User: The target is a leucine-rich repeat domain-containing protein from Paenibacillus: MKSLYSLDAKRKISSLQGLEYAVNIRELVLPGHKIKNINPLSKLTKINLLALDGNQITDISPISGLRNLESLLINDSQIKDLGPLKNLRNLTSLLASGNQVSDLRPLQKMNLEWLSMDNNLIKDLTPLKNHPTLQHLYLQDNLIQDIAVLETVPHLTEVYLGNNPLNEHAKQIVKDLKKNGVMVKLEIDKVD
The starting design is a 63-residue minibinder: SKEKRVKRVMKMAIADLFSKLADINSAIEEKGAIGGRKEILKLIRQMKEILERAERYYKKNVN

This is the structural model for those sequences.
Amino acid sequence: MKSLYSLDAKRKISSLQGLEYAVNIRELVLPGHKIKNINPLSKLTKINLLALDGNQITDISPISGLRNLESLLINDSQIKDLGPLKNLRNLTSLLASGNQVSDLRPLQKMNLEWLSMDNNLIKDLTPLKNHPTLQHLYLQDNLIQDIAVLETVPHLTEVYLGNNPLNEHAKQIVKDLKKNGVMVKLEIDKVD
Amino acid sequence: SKEKRVKRVMKMAIADLFSKLADINSAIEEKGAIGGRKEILKLIRQMKEILERAERYYKKNVN
């Protein structure tokens, strides 16, 4: 088995027991289940795409050794600590919107290209200073006031900053980013 | 390589869309297809955003 995808709303998965034997899995996509314990994933080192959005996960330490991981989607969970990700050198896409993250320091030496952190508790962007690879940045619905550090991110192509308490200086930073070819979105699209 | 990078981004977008489809499926089971109108429309808008971001990326990086 190289891939497992499930979105069954009537038979939600709560346990990954037994999955530790699926050693050849490369893609595991189990959004919207009732998964809490991801220890069975800890030795599935061939995984390159992991999506566990909308589960009940708070501890992602079991994935800290998944060195082949390239994409991680953990939106809408209860995660506070991204420390387990800091050594995942192949991780280029992290979607972790709708969590309780405030500390971006684990990400500062990673090779992320795509970072989605909408709806978190982020205030301090200084860990992103001079980030070498970041291109796509989604930071809507956070606590961000100061965005000056984003001028130091050499490959940034787009940033979403809607619904943040941006300070007066940030208005000038937005103008400077746009002048340098960065797409800056300051408004969240509404649902009627 | 370019092929590998584009594949990763497209697969990420697929997984992200899959998550929204799972949420729509749950909303239908819990609230009904009509009763879940507000949540379902919100999820559809989020899927449109995912598709727009993926299209913009693809056009920029492929031809």
Where do they meet?

Advisor: The binder lays two helices across the target's strands and adjoining loops. Helix 1 runs from the target's E70 and W114, over L95 and L73, to L7 and P31. Helix 2 faces the target's W114, Y138, Y160 and C-terminal tail. All structures and outcomes here are computed, not measured. Each trial makes substitutions in the template, the best binder design so far.

User: Is the R8Y+S26K variant predicted to be a poorer binder than the starting template?

Advisor: Yes, a poorer one. In helix 1, R8 forms a salt bridge with the target's E113 and a hydrogen bond with T92. Tyrosine gives up both, though it meets the target's N48 and hydrogen-bonds to E70. The binder's K26 also loses serine's hydrogen bond to the target's K12, perhaps because like charges repel. Either substitution could be responsible.

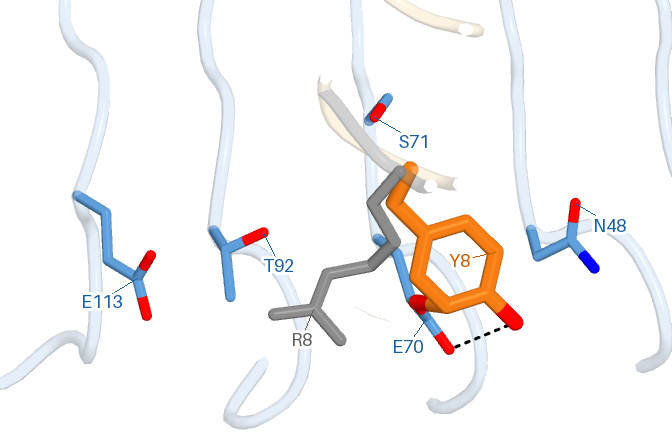
R8Y beside the target's E70, T92 and E113, with the old side chain gray, the new one orange and target residues blue. These views use one predicted model apiece and draw its polar contacts as dashes; the description keeps to bonds found in a majority of the models.

User: Would L41F+R53K tighten or loosen the modelled grip?

Advisor: Loosen it. In helix 2, L41 grazes the target's V191, while phenylalanine finds no lasting contact. Lysine at 53 still lies against the target's W114, Y138 and Y160, so the contacts explain little. Arginine's flat guanidinium group may suit those rings better.

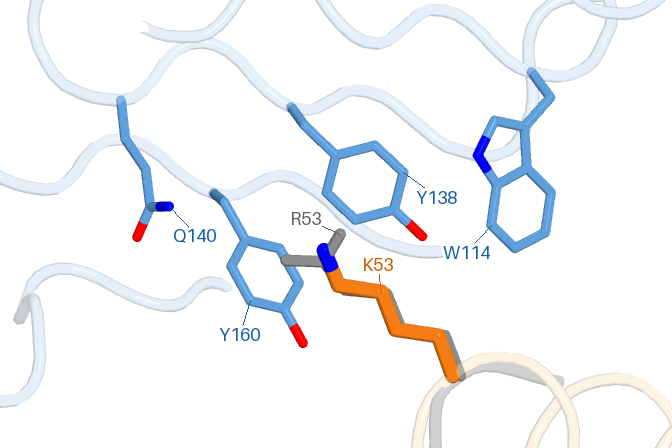
R53K with the target's W114, Y138 and Y160.

User: Is A15F+R56T expected to bind more strongly?

Advisor: No, more weakly. The binder's A15 nestles against the target's L49 and L73. Phenylalanine leaves L73 for Y5 and V29, and neighbouring helix 1 contacts slip, suggesting crowding. In helix 2, threonine loses R56's salt bridge to the target's E158, hydrogen bond to Y160 and contact with M183.

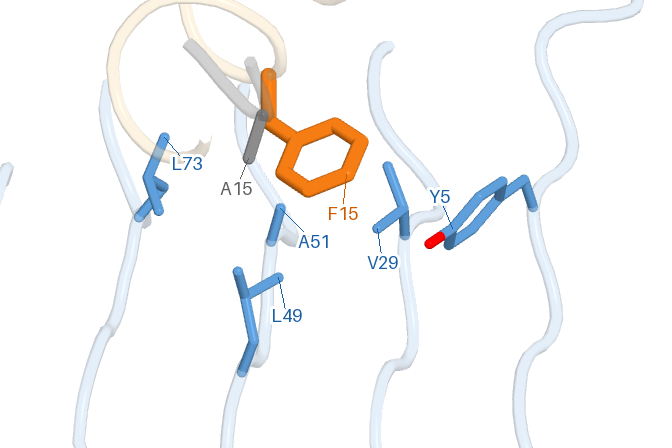
A15F among the target's Y5, V29, L49 and L73.

User: Characterise the predicted outcome of M12P+F18V.

Advisor: Greatly impaired binding. The binder's M12 lies over the target's S93, L95 and W114; proline loses L95 and may distort helix 1. The binder's F18 spans the target's Y5, S6, L7, V29 and P31, and the smaller valine misses S6 and P31. Both plausibly contribute.

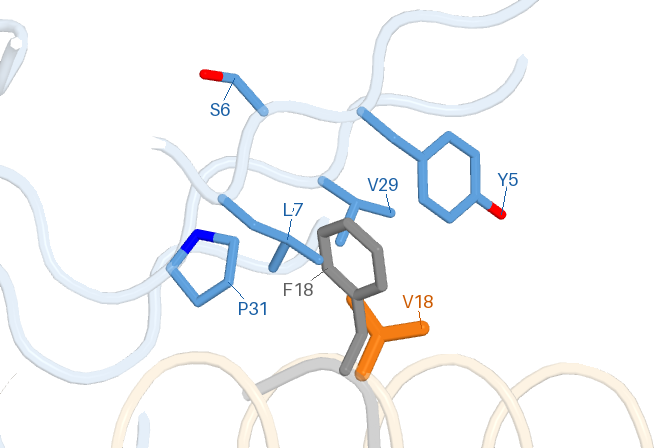
F18V with the target's Y5, S6, L7, V29 and P31.

User: Does A15S+F18I make a poorer binder in the predictions?

Advisor: Yes, poorer. Serine at 15 keeps the target's L73 but loses L49, and brings a hydroxyl to a greasy spot. Isoleucine at 18 reaches only the target's Y5 and L7. Like valine, it covers less than the aromatic ring does, although neither is tested alone.

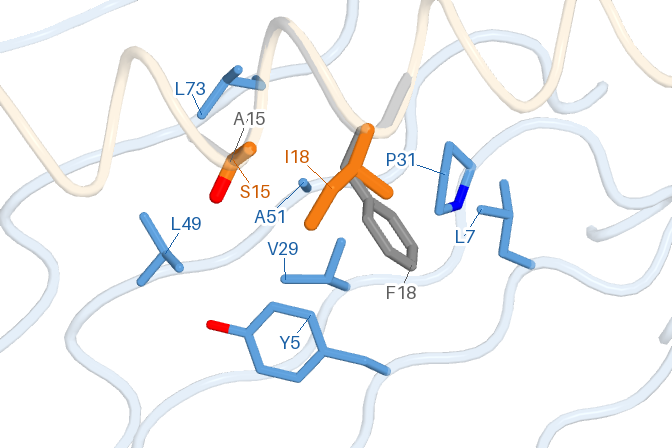
F18I and A15S with the target's Y5, L7, V29, P31, L49 and L73.

User: Would L21A+A22S be expected to tighten or loosen the hold on the target?

Advisor: Tighten it, and this becomes the template. In helix 1, L21 has no stable target contact, and alanine just brushes the target's L7. Serine at 22 keeps alanine's contacts with the target's L7 and P31 and adds a hydrogen bond to the P31 backbone. That bond is a plausible source of the gain, but the substitutions are not separated.

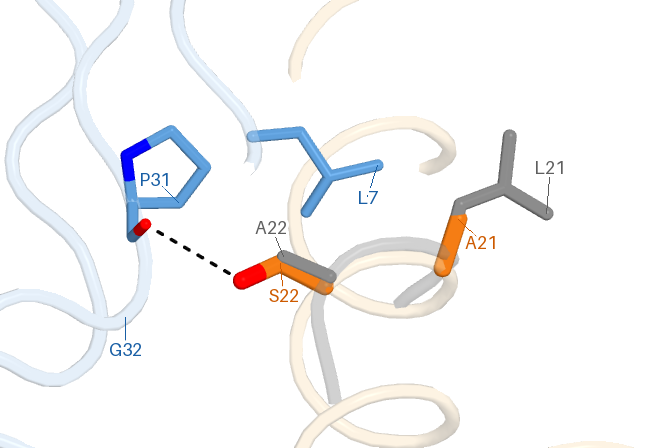
A22S and L21A near the target's L7, P31 and G32.

User: Is the R37Y variant a stronger binder, as modelled?

Advisor: No, it is far weaker. R37, in helix 2, hydrogen-bonds to the backbone of the target's last residue, D192, whereas tyrosine makes no persistent contact. The binder's E49 also loses its contact with the target's Y160 and its salt bridge to K185. The arginine may help hold helix 2 against the acidic tail.

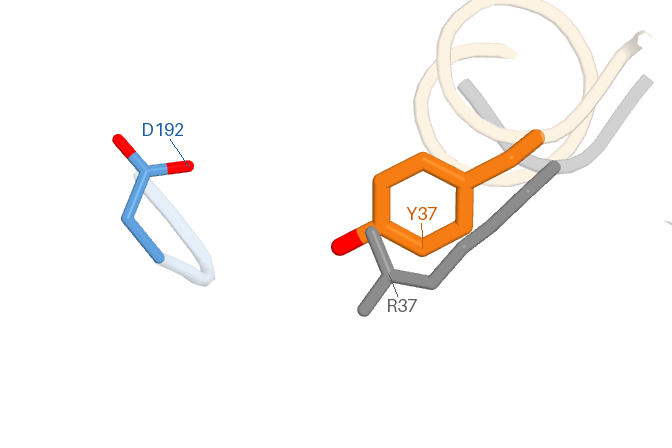
R37Y beside the target's D192.

User: Characterise the computed outcome of N25M+R56P.

Advisor: Severely impaired binding. In the template, N25 lightly touches the target's L7 and A9, while R56 bonds to the target's E158 and Y160. The variant cannot be placed reliably, so its contacts are unknown. Proline cannot make arginine's bonds and may disrupt helix 2, but the methionine could matter too.

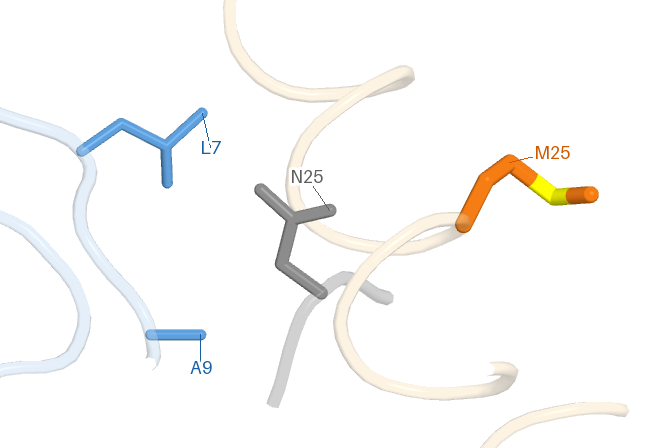
N25M by the target's L7 and A9, with the variant laid onto the earlier design's pose.

User: Is N25D+R45M predicted to bind more poorly than the template?

Advisor: No, it binds better, and both substitutions carry forward. Aspartate at 25 settles against the target's L7 and A9 and hydrogen-bonds to the A9 backbone, despite the like charge of the target's D8 nearby. The binder's R45 touches only D189 in the target's tail, while the flexible, nonpolar methionine lies along D189, K190 and V191. Either improved fit could explain the gain.

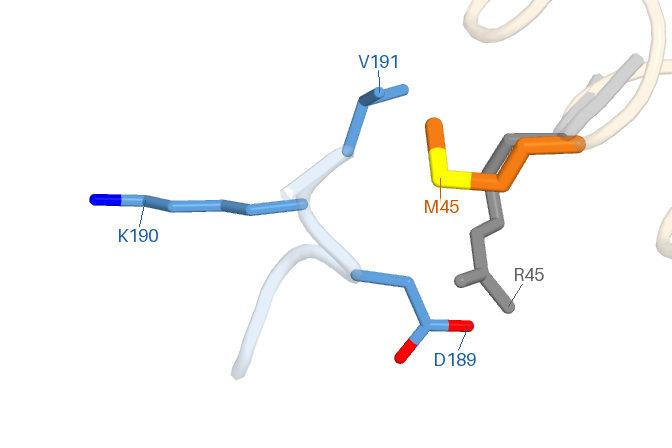
R45M with the target's D189, K190 and V191.

User: Would E49Q+R53I tighten or loosen the predicted grip?

Advisor: Loosen it. Glutamine at 49 replaces an unfavourable charge pairing with the target's D189 by a hydrogen bond, but gives up the K185 salt bridge and Y160 contact. Isoleucine at 53 also misses the target's Y160, and the binder's Y57 leaves the target's W114. Together these losses seem to outweigh the new bond.

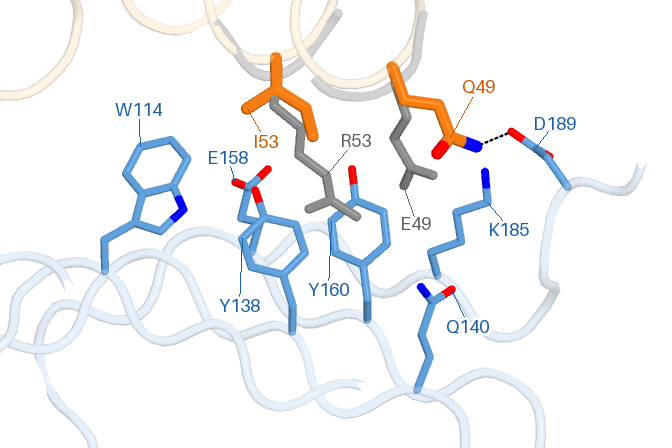
R53I and E49Q with the target's W114, Y138, Y160, K185 and D189.

User: Is K11N+M45I a stronger binder in the predictions?

Advisor: No, a weaker one. In helix 1, K11 forms a salt bridge with the target's E27, which the short, neutral asparagine only skims. Isoleucine at 45 makes just faint contact with the tail that methionine lies along, so being nonpolar may not be enough there.

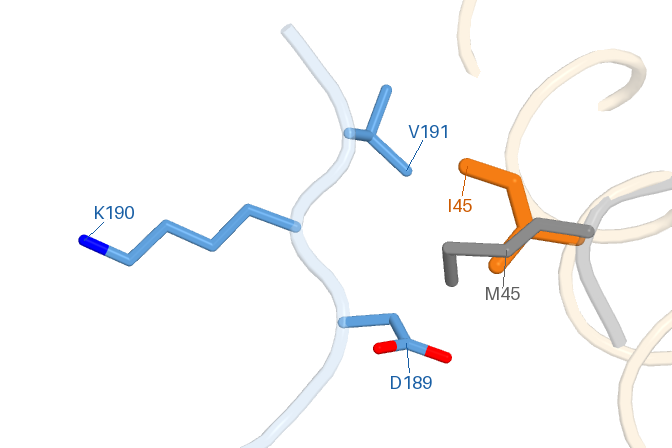
M45I beside the target's D189, K190 and V191.

User: Characterise the modelled outcome of D23F.

Advisor: Improved binding, making this the template. In helix 1, D23 sits near the target's D76, another negative charge. Phenylalanine removes that pairing and rests against the target's G32, D53 and G54, where the glycines leave backbone exposed to a flat ring. The binder's S19 also gains a hydrogen bond to the target's D53, and the binder's D16 no longer crowds that charge. Better packing and less repulsion probably both help.

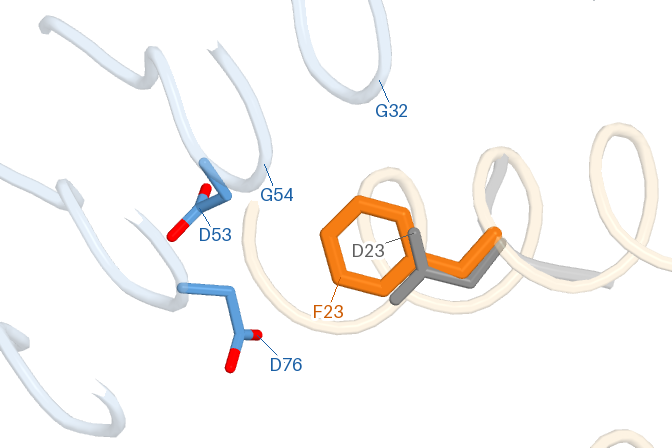
D23F with the target's G32, D53, G54 and D76.

User: Is the A15L variant expected to be a poorer binder?

Advisor: Yes, far poorer. Like phenylalanine, leucine trades the target's L73 for Y5 and V29. The binder's D16 loses the target's L73 too, and its F18 loses the target's Y5. With only one substitution involved, this suggests that bulk at 15 keeps helix 1 from seating properly.

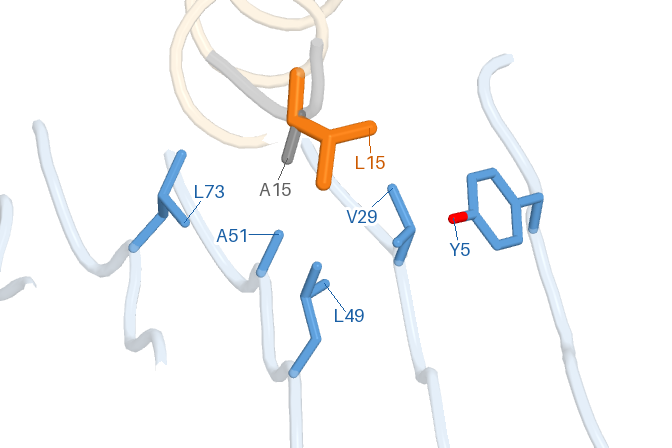
A15L among the target's Y5, V29, L49 and L73.

User: Would D16N+R53M tighten or loosen the computed hold?

Advisor: Loosen it. Asparagine at 16 keeps aspartate's contacts with the target's L73 and L95. Methionine at 53 retains the target's W114 but loses Y138 and Y160. That makes position 53 the likelier cause, though it is never changed alone.

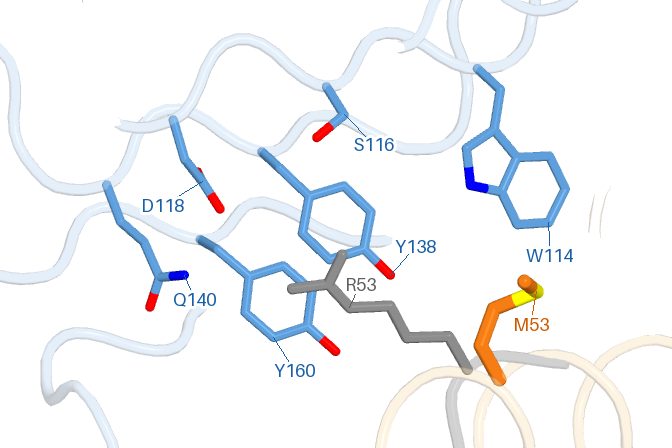
R53M with the target's W114, Y138 and Y160.

User: Is D25Y+Y57N predicted to bind more strongly?

Advisor: No, more weakly. Tyrosine at 25 keeps the target's L7 but loses A9 and its backbone hydrogen bond, and the binder's S22 loses its bond to the target's P31. In helix 2, asparagine at 57 still touches the target's W114 and adds a hydrogen bond to H136, which apparently does not compensate.

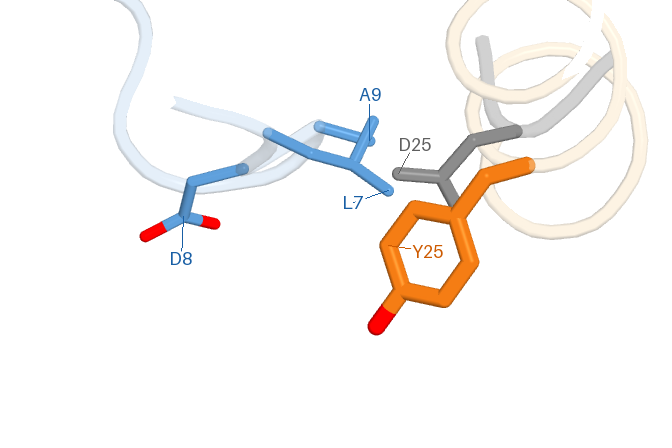
D25Y near the target's L7, D8 and A9.

User: Which design comes out best overall?

Advisor: The one carrying L21A+A22S+D23F+N25D+R45M. It is predicted to bind far better than the start, with a confidently modelled interface.
Its sequence is: SKEKRVKRVMKMAIADLFSKASFIDSAIEEKGAIGGRKEILKLIMQMKEILERAERYYKKNVN

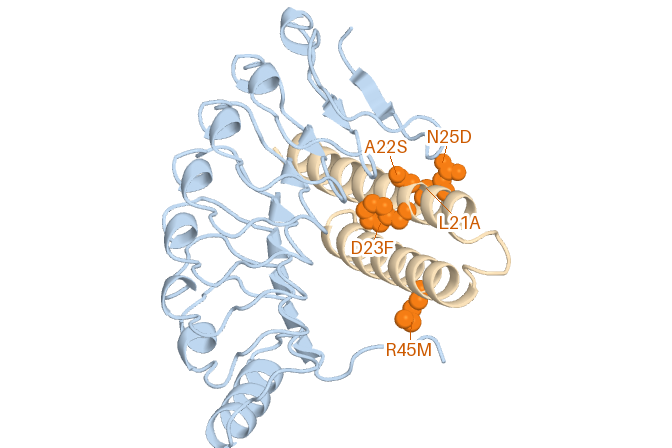
The final complex, with the target pale blue, the binder pale orange and side chains that differ from the start as orange spheres.

User: What does this target want from a binder?

Advisor: In helix 1, the predictions favor a tiny alanine at 15 against the target's L49 and L73, flanked by methionine at 12 and phenylalanine at 18. Further along, they favor phenylalanine at 23 over the target's G32 and G54, and short polar residues, S22 and D25, that bond to the target's backbone. The binder's R8 and K11 suit the target's acidic patch around E70 and E27.

In helix 2, they favor arginine at 37 for the target's tail, at 53 for its aromatic cluster and at 56 for its E158 and Y160, along with methionine at 45 and glutamate at 49.

They disfavor bulk at 15, smaller branched residues at 18, aspartate at 23, tyrosine at 37 and proline within either helix. The evidence is clearest at 15, 23 and 37, where substitutions are tested alone; the rest is inferred from pairs.